Researcher: The target is a bacterial DUF4926 domain-containing protein.

Target sequence: MKLLDVVALLEDLPQLGLYCGQVGTIVEVYEPTVFEVEFSDTSGRAYAIETLQENQLMLLHHSPLEPKNLAVNIG

Starting nanobody, numbered sequentially: QVQLVESGGGLVQAGGSLRLSCAASGRTSSIRSLAWFRRAPGKEREFVAAIYWKSGRTYYTDSVKGRFTISRDHAKNTVSLQMNSLRPEDTAVYYCAANIKMRDGRTTADSWGQGTRVTVSA

Folding the sequences together gives this model.
């Protein structure tokens, strides 16, 4: 898992208001297995940012036709 | 432990500009993000802007987007807030903070500076 990867939460974290299946983006990497994850609603507004471990996350391949190097870093 | 010291506050007329600075010292290797919050008289402290130290990803509250710019300087261990087109409602004590979290759209932080006062006159 790396910066800008899209991930899904694998467990409920009700103390954080987060639940299994919620989708987030990695916005910072702290160590090989620890990540800052931004959770955004369907309009793109961030509603949560939490530090999570790799074993709490599933990597998603949400754009199978899109090249990995598409200009995600434009914005 | 991280110490955060703000500077650059003052009195400015509406439409004017100020640049705030925050110097970090102590255990600066523990810094993951840096942020600005503000507290207006009689109101709760609210999030203004944040920047992630390594990636440079930024966040802004809606009322300051397009007017305020947060930036970081790794060499100086500082974060700055350039405030343009200031309005009287921007009057507040501005706090530097470290290591943000967000829940239900509300942003908090681990460490706080003592604040710098910004007054925007009509």
């Amino acid at each position: 898992m790396k910066l800008l990867d899209v991930v899904a939460l694998l467990e409920d974290l009700p103390q954080l208001g987060l639940y299994c299946g919620q989708v987030g983006t990695i916005v910072e990497v702290y160590e090989p297995t620890v990540f800052e994850v931004e959770f955004s609603d369907t309009s793109g507004r961030a509603y949560a940012i939490e530090t999570l471990q790799e074993n709490q996350l599933m990597l998603l391949h949400h754009s199978p036709l899109e090249p990995k190097n598409l200009a995600v870093n434009i914005g | 432990q991280v110490q955060l010291v703000e500077s650059g506050g003052g009195l400015v007329q509406a439409g004017g500009s100020l640049r705030l600075s925050c110097a970090a010292s102590g255990r600066t290797s523990s810094i993951r993000s840096l942020a600005w919050f503000r507290r207006a008289p009689g109101k709760e402290r609210e999030f203004v802007a944040a920047i992630y130290w390594k990636s440079g990803r930024t966040y802004y509250t809606d009322s300051v987007k397009g007017r305020f710019t947060i930036s970081r300087d790794h060499a100086k261990n500082t974060v700055s807030l350039q405030m343009n087109s200031l309005r009287p409602e921007d009057t507040a004590v501005y706090y530097c903070a470290a290591n943000i979290k967000m829940r239900d759209g509300r942003t908090t932080a681990d460490s706080w500076g003592q604040g710098t006062r910004v007054t925007v006159s009509a």

Modeller: None of these binders was made or assayed; all structures and binding effects are predictions.

Researcher: What happens with the binder's Lys54 to Arg in CDR2, together with Lys101 to Arg in CDR3?

Modeller: The pair is predicted to be damaging. Arg54 keeps the contacts with target Glu28 and adds a hydrogen bond to the backbone of target Val29. However, Lys101 lay against target Glu50 and hydrogen-bonded to target Thr51, whereas Arg101 only grazes target Ile49. That loss may outweigh the gain, though neither mutation is isolated.

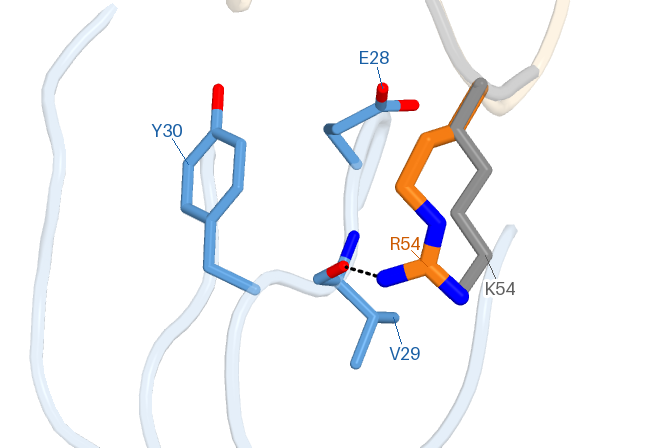
Lys54 to Arg, with the old side chain gray, the new one orange, and target Glu28, Val29 and Tyr30 blue. Here and below, any dashes link polar atoms that lie close in one sampled model; the discussion ignores those that don't recur across predictions.

Researcher: And Arg32 to Lys in CDR1, with Asp104 to Gly in CDR3?

Modeller: This variant is predicted to be tolerated, with no clear gain, so the parent sequence stays. Lys32 rests on target Tyr30 as arginine did. Gly104 loses the backbone hydrogen bond to target Tyr47, which suggests that bond is dispensable here.

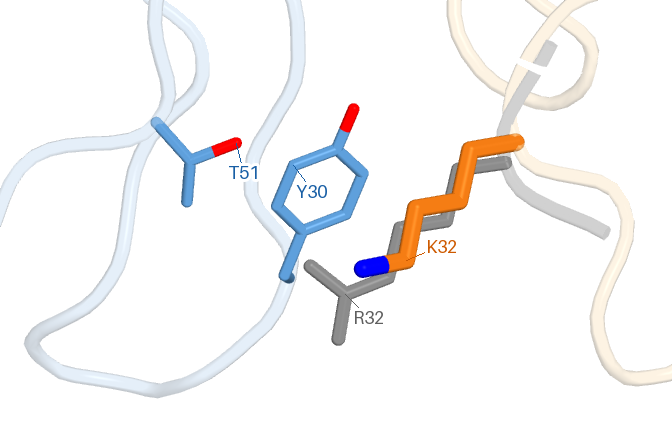
Arg32 to Lys beside target Tyr30 and Thr51.

Researcher: What about Arg103 to Val in CDR3?

Modeller: It is predicted to be damaging. Arg103 formed a salt bridge with target Glu50, and the variant has no reliable bound pose. Valine is short and uncharged, so losing that pairing is a plausible cause.

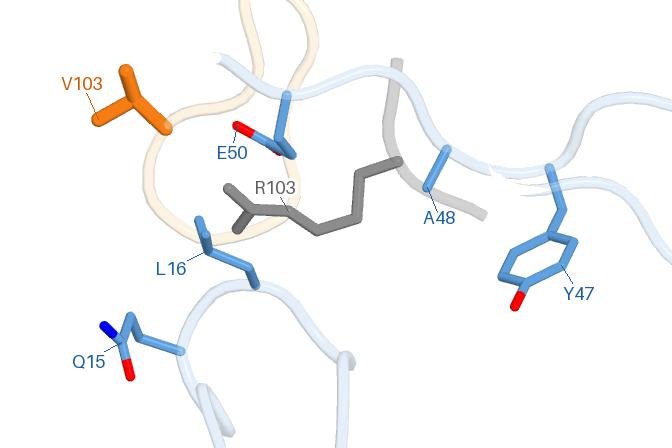
Arg103 to Val, overlaid on the parent's pose, near target Tyr47, Ala48 and Glu50.

Researcher: How does Tyr52 to Arg in CDR2 fare?

Modeller: The mutation is predicted to be severely damaging. Tyr52 sat against Glu28 and Glu36 on the target's strands, hydrogen-bonding to the latter. Arginine might seem suited to those acids, but the binder can no longer be placed with confidence. The ring's shape may matter more than complementary charge.

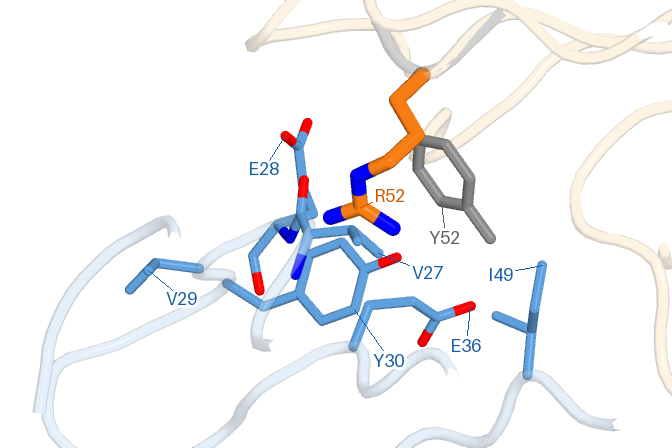
Tyr52 to Arg, overlaid on the parent's pose, near target Val27, Glu28 and Glu36.

Researcher: What do Ser55 to Gly in CDR2 and Asp104 to Ser do together?

Modeller: They are predicted to be damaging, and the pose becomes uncertain. Ser55 touched target Leu3 and hydrogen-bonded to target Glu28 and the backbone of target Val27, while Asp104 bonded to target Tyr47 through its backbone. Losing the Ser55 hydroxyl seems the likelier cause, but the two effects cannot be separated.

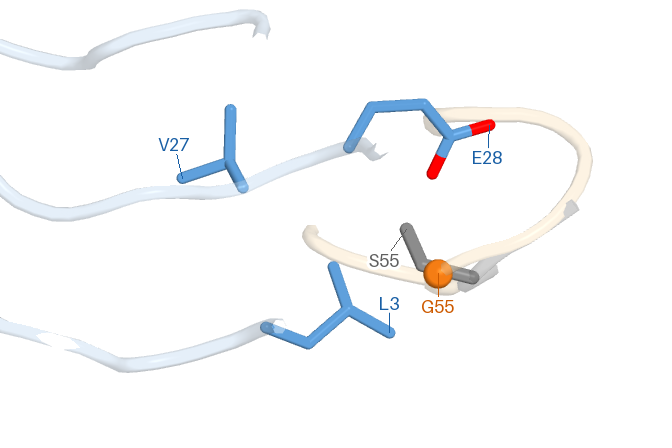
Ser55 to Gly beside target Leu3, Val27 and Glu28.

Researcher: And Tyr52 to Asn?

Modeller: Asparagine is predicted to be highly damaging, leaving no dependable pose. Its amide can form hydrogen bonds, but it is probably too small to replace the ring against target Glu28 and Glu36.

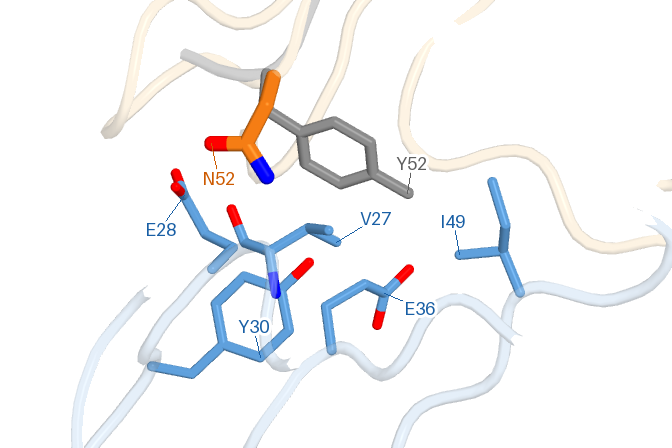
Tyr52 to Asn, overlaid on the parent's pose, near target Glu28, Tyr30 and Glu36.

Researcher: What about Tyr52 to Lys?

Modeller: That too is predicted to be severely damaging, with the binder's placement unresolved. As with arginine, a flexible, positive side chain apparently cannot stand in for a flat ring beside the target's glutamates.

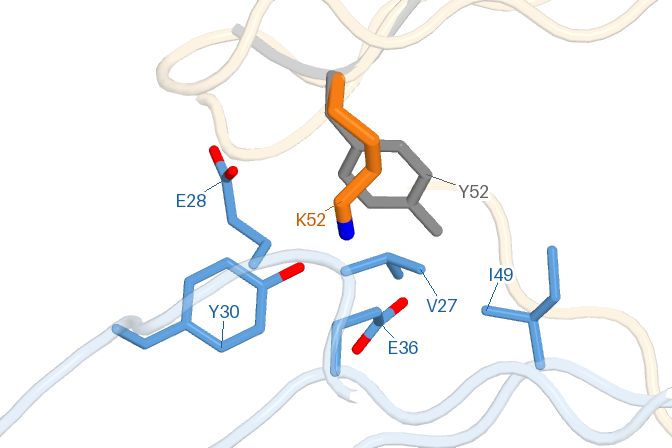
Tyr52 to Lys, overlaid on the parent's pose, near target Glu28, Glu36 and Ile49.

Researcher: How about Arg57 to Ile in CDR2?

Modeller: It is predicted to be advantageous, and this variant becomes the parent sequence. Arg57 leaned on target Val27 and made a salt bridge with target Glu38. Ile57 keeps only the Val27 contact, and the binder's Tyr52 now reaches that valine too. A branched hydrocarbon may suit this nonpolar spot better, and exposed salt bridges often contribute little because water competes for both charges.

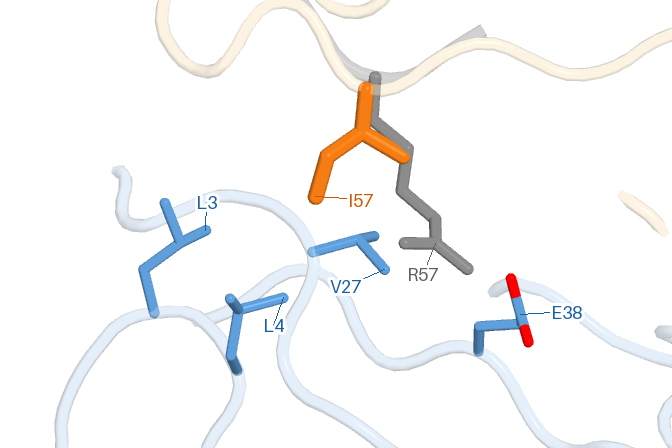
Arg57 to Ile beside target Leu3, Leu4, Val27 and Glu38.

Researcher: With Ile57 in place, what does Arg32 to Glu do?

Modeller: The charge reversal is predicted to be strongly damaging. In the parent sequence, Arg32 lies on target Tyr30 and hydrogen-bonds to target Thr51. With glutamate no trustworthy pose emerges, possibly because this acidic face repels another negative charge.

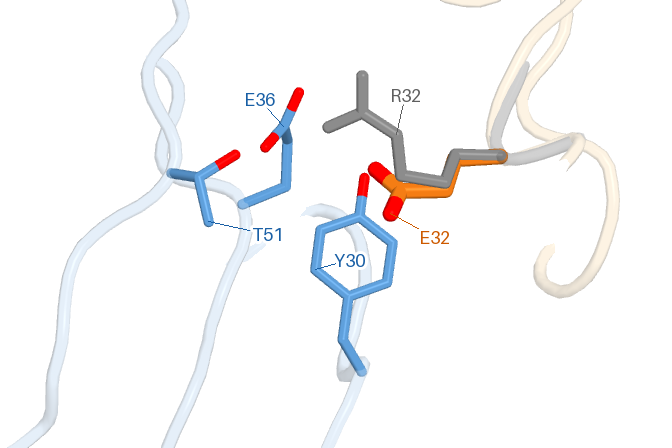
Arg32 to Glu, overlaid on the parent's pose, near target Tyr30, Glu36 and Thr51.

Researcher: And Ser55 to Leu?

Modeller: Leucine is predicted to be severely damaging, and the complex has no settled arrangement. It lacks serine's hydroxyl for bonding to target Val27 and Glu28, and its bulk may also crowd that strand.

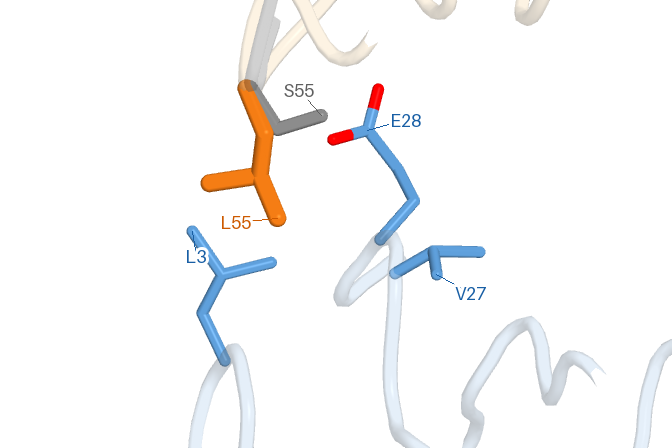
Ser55 to Leu, overlaid on the parent's pose, near target Leu3, Val27 and Glu28.

Researcher: What about Arg32 to Lys combined with Arg103 to Gly?

Modeller: Together they are predicted to be highly damaging, with no reliable pose. Arg32 contacted target Tyr30 and Thr51, and Arg103 paired with target Glu50. Lys32 was tolerated in an earlier pair while Val103 was damaging, which points toward position 103. However, the parent sequence has since changed, and either mutation could contribute.

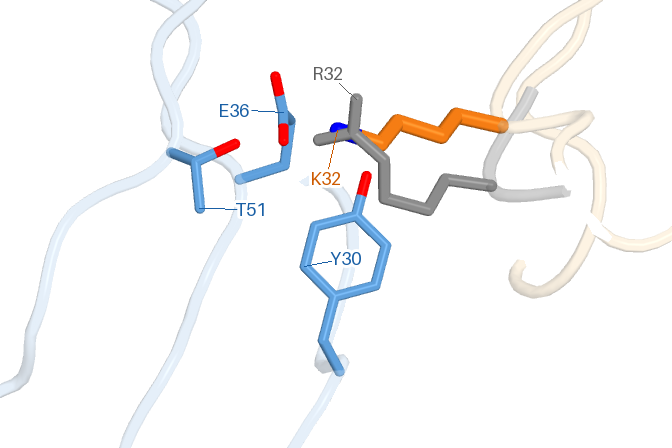
Arg32 to Lys beside target Tyr30, Glu36 and Thr51.

Researcher: How does Tyr52 to Arg fare alongside Ile57?

Modeller: Again it is predicted to be severely damaging. The ring that met target Val27, Glu28 and Glu36 is gone, and the binder's position is uncertain. Ile57 does not appear to compensate.

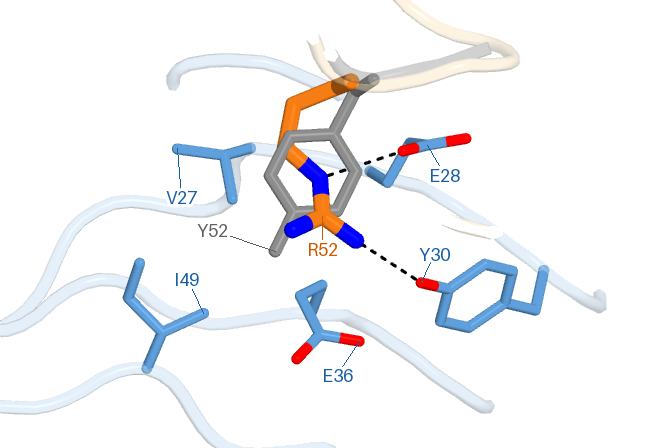
Tyr52 to Arg beside target Val27, Glu28 and Glu36.

Researcher: And Tyr52 to Phe?

Modeller: Phenylalanine is predicted to be advantageous and joins Ile57 in the parent sequence. It gives up the hydrogen bond to target Glu36 but still nestles against target Val27, Glu28 and Glu36, while the binder's Trp53 gains a backbone hydrogen bond to target Glu28. Taken with arginine, asparagine and lysine, this suggests the position needs the aromatic ring and can spare the hydroxyl.

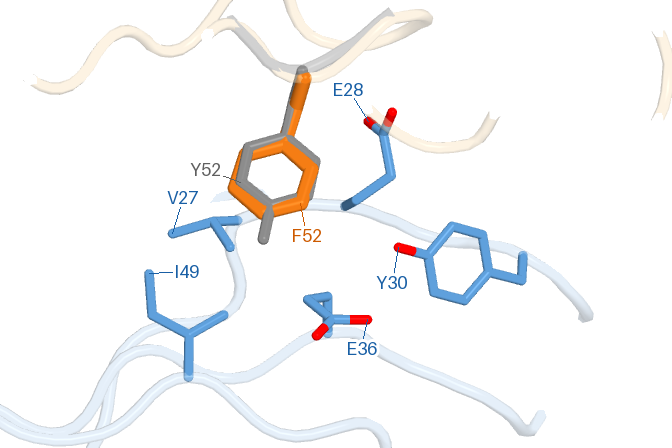
Tyr52 to Phe beside target Val27, Glu28, Glu36 and Ile49.

Researcher: What do Arg106 to Ile and Thr107 to Val do in CDR3?

Modeller: The pair is predicted to be advantageous, and both enter the parent sequence. Neither position touches the target consistently, before or after, so the contacts do not explain the gain, and neither mutation can take the credit alone.

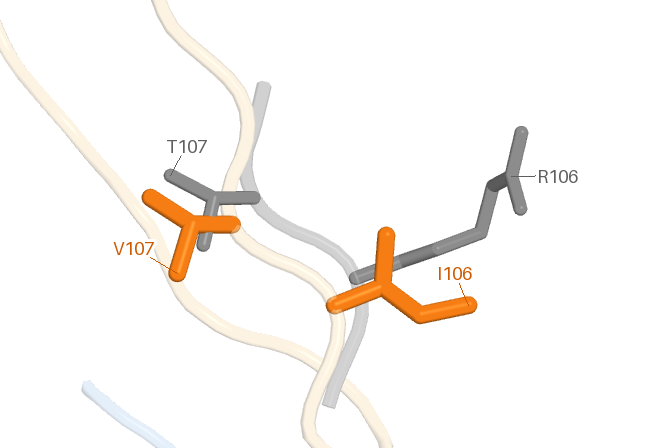
Arg106 to Ile and Thr107 to Val, with no target residue near enough to draw.

Researcher: How about Asp104 to Asn?

Modeller: It is predicted to be tolerated, making little difference, and is not kept. The backbone hydrogen bond to target Tyr47 persists, and the binder's Lys54 picks up packing against target Glu28. A contact made through the main chain plausibly depends little on side-chain charge.

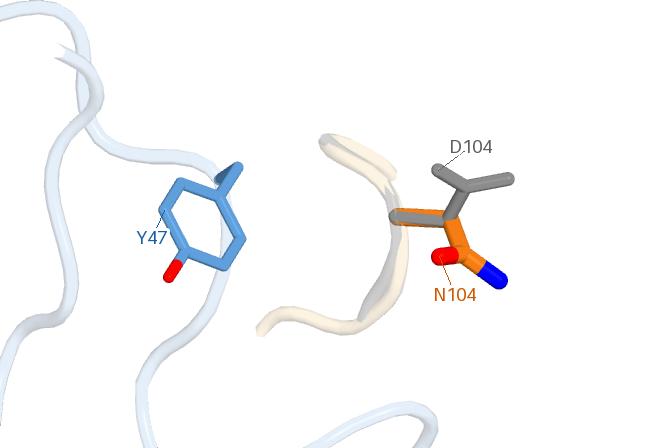
Asp104 to Asn beside target Tyr47.

Researcher: And Met102 to Ser in CDR3?

Modeller: This is predicted to be strongly damaging. Methionine stretched across target Ala46, Tyr47, Ala48 and Ile49. Serine keeps the backbone hydrogen bond to target Ile49 and still touches it and Ala48, but no longer packs against Ala46 or Tyr47. Backbone pairing seems insufficient without a long nonpolar side chain covering this patch.

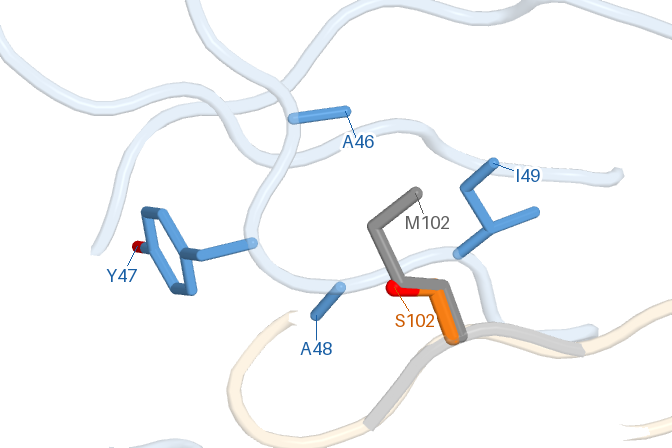
Met102 to Ser beside target Ala46, Tyr47, Ala48 and Ile49.

Researcher: What about Thr58 to Trp in CDR2?

Modeller: Tryptophan is predicted to be tolerated but neutral, so the parent sequence keeps threonine. Neither residue makes lasting contact with the target, so the extra bulk probably adds no useful packing.

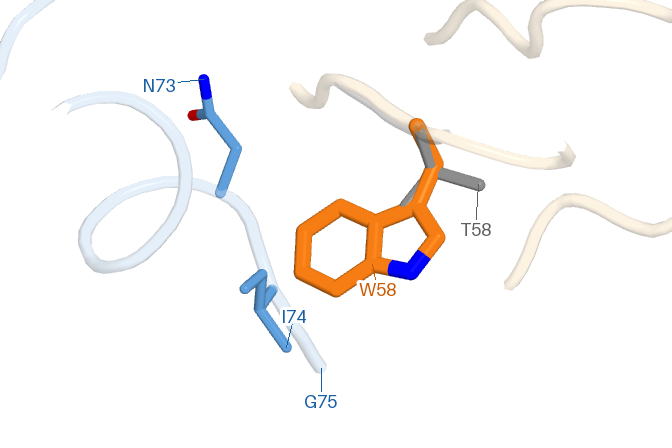
Thr58 to Trp with target Asn73, Ile74 and Gly75.

Researcher: Which variant ranks highest overall?

Modeller: The one carrying Tyr52 to Phe, Arg57 to Ile, Arg106 to Ile and Thr107 to Val. That combination is predicted to be strongly advantageous over the start, with a confidently modelled interface.

Its sequence: QVQLVESGGGLVQAGGSLRLSCAASGRTSSIRSLAWFRRAPGKEREFVAAIFWKSGITYYTDSVKGRFTISRDHAKNTVSLQMNSLRPEDTAVYYCAANIKMRDGIVTADSWGQGTRVTVSA

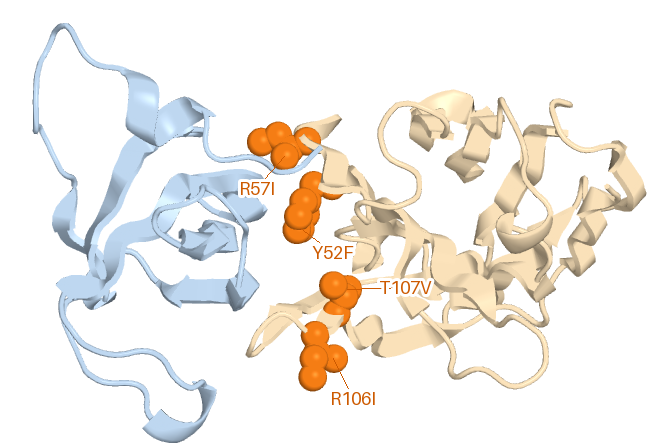
The whole final complex, with the target pale blue, the binder pale orange and the side chains that differ from the start as orange spheres.

Researcher: What does this target want from a binder?

Modeller: The predictions favor nonpolar packing on the target's strands, supported by well-placed polar groups. In the binder's CDR2, that means phenylalanine at 52 and isoleucine at 57 against target Val27, a small hydrogen-bonding serine at 55, and Tyr59 meeting target Glu38 and Ile49. In CDR3, Met102 covers target Ala46 through Ile49, while the backbone at 102, 104 and 105 pairs with that strand.

Around these contacts, the favored design keeps a positive side chain at 32 on target Tyr30. Salt bridges link its Lys101 to target Glu36, Arg103 to target Glu50 and framework Asp62 to target Arg45, although no variant probes Asp62 or Tyr59. Ile106 and Val107 are favored as a pair for unclear reasons, and positions 58 and 104 show some latitude.

The predictions argue against removing the ring at 52, putting bulk at 55 or an acid at 32, and shortening Met102 or Arg103. Although this face of the target is rich in glutamate, they favor positive charge only where the side chain also fits.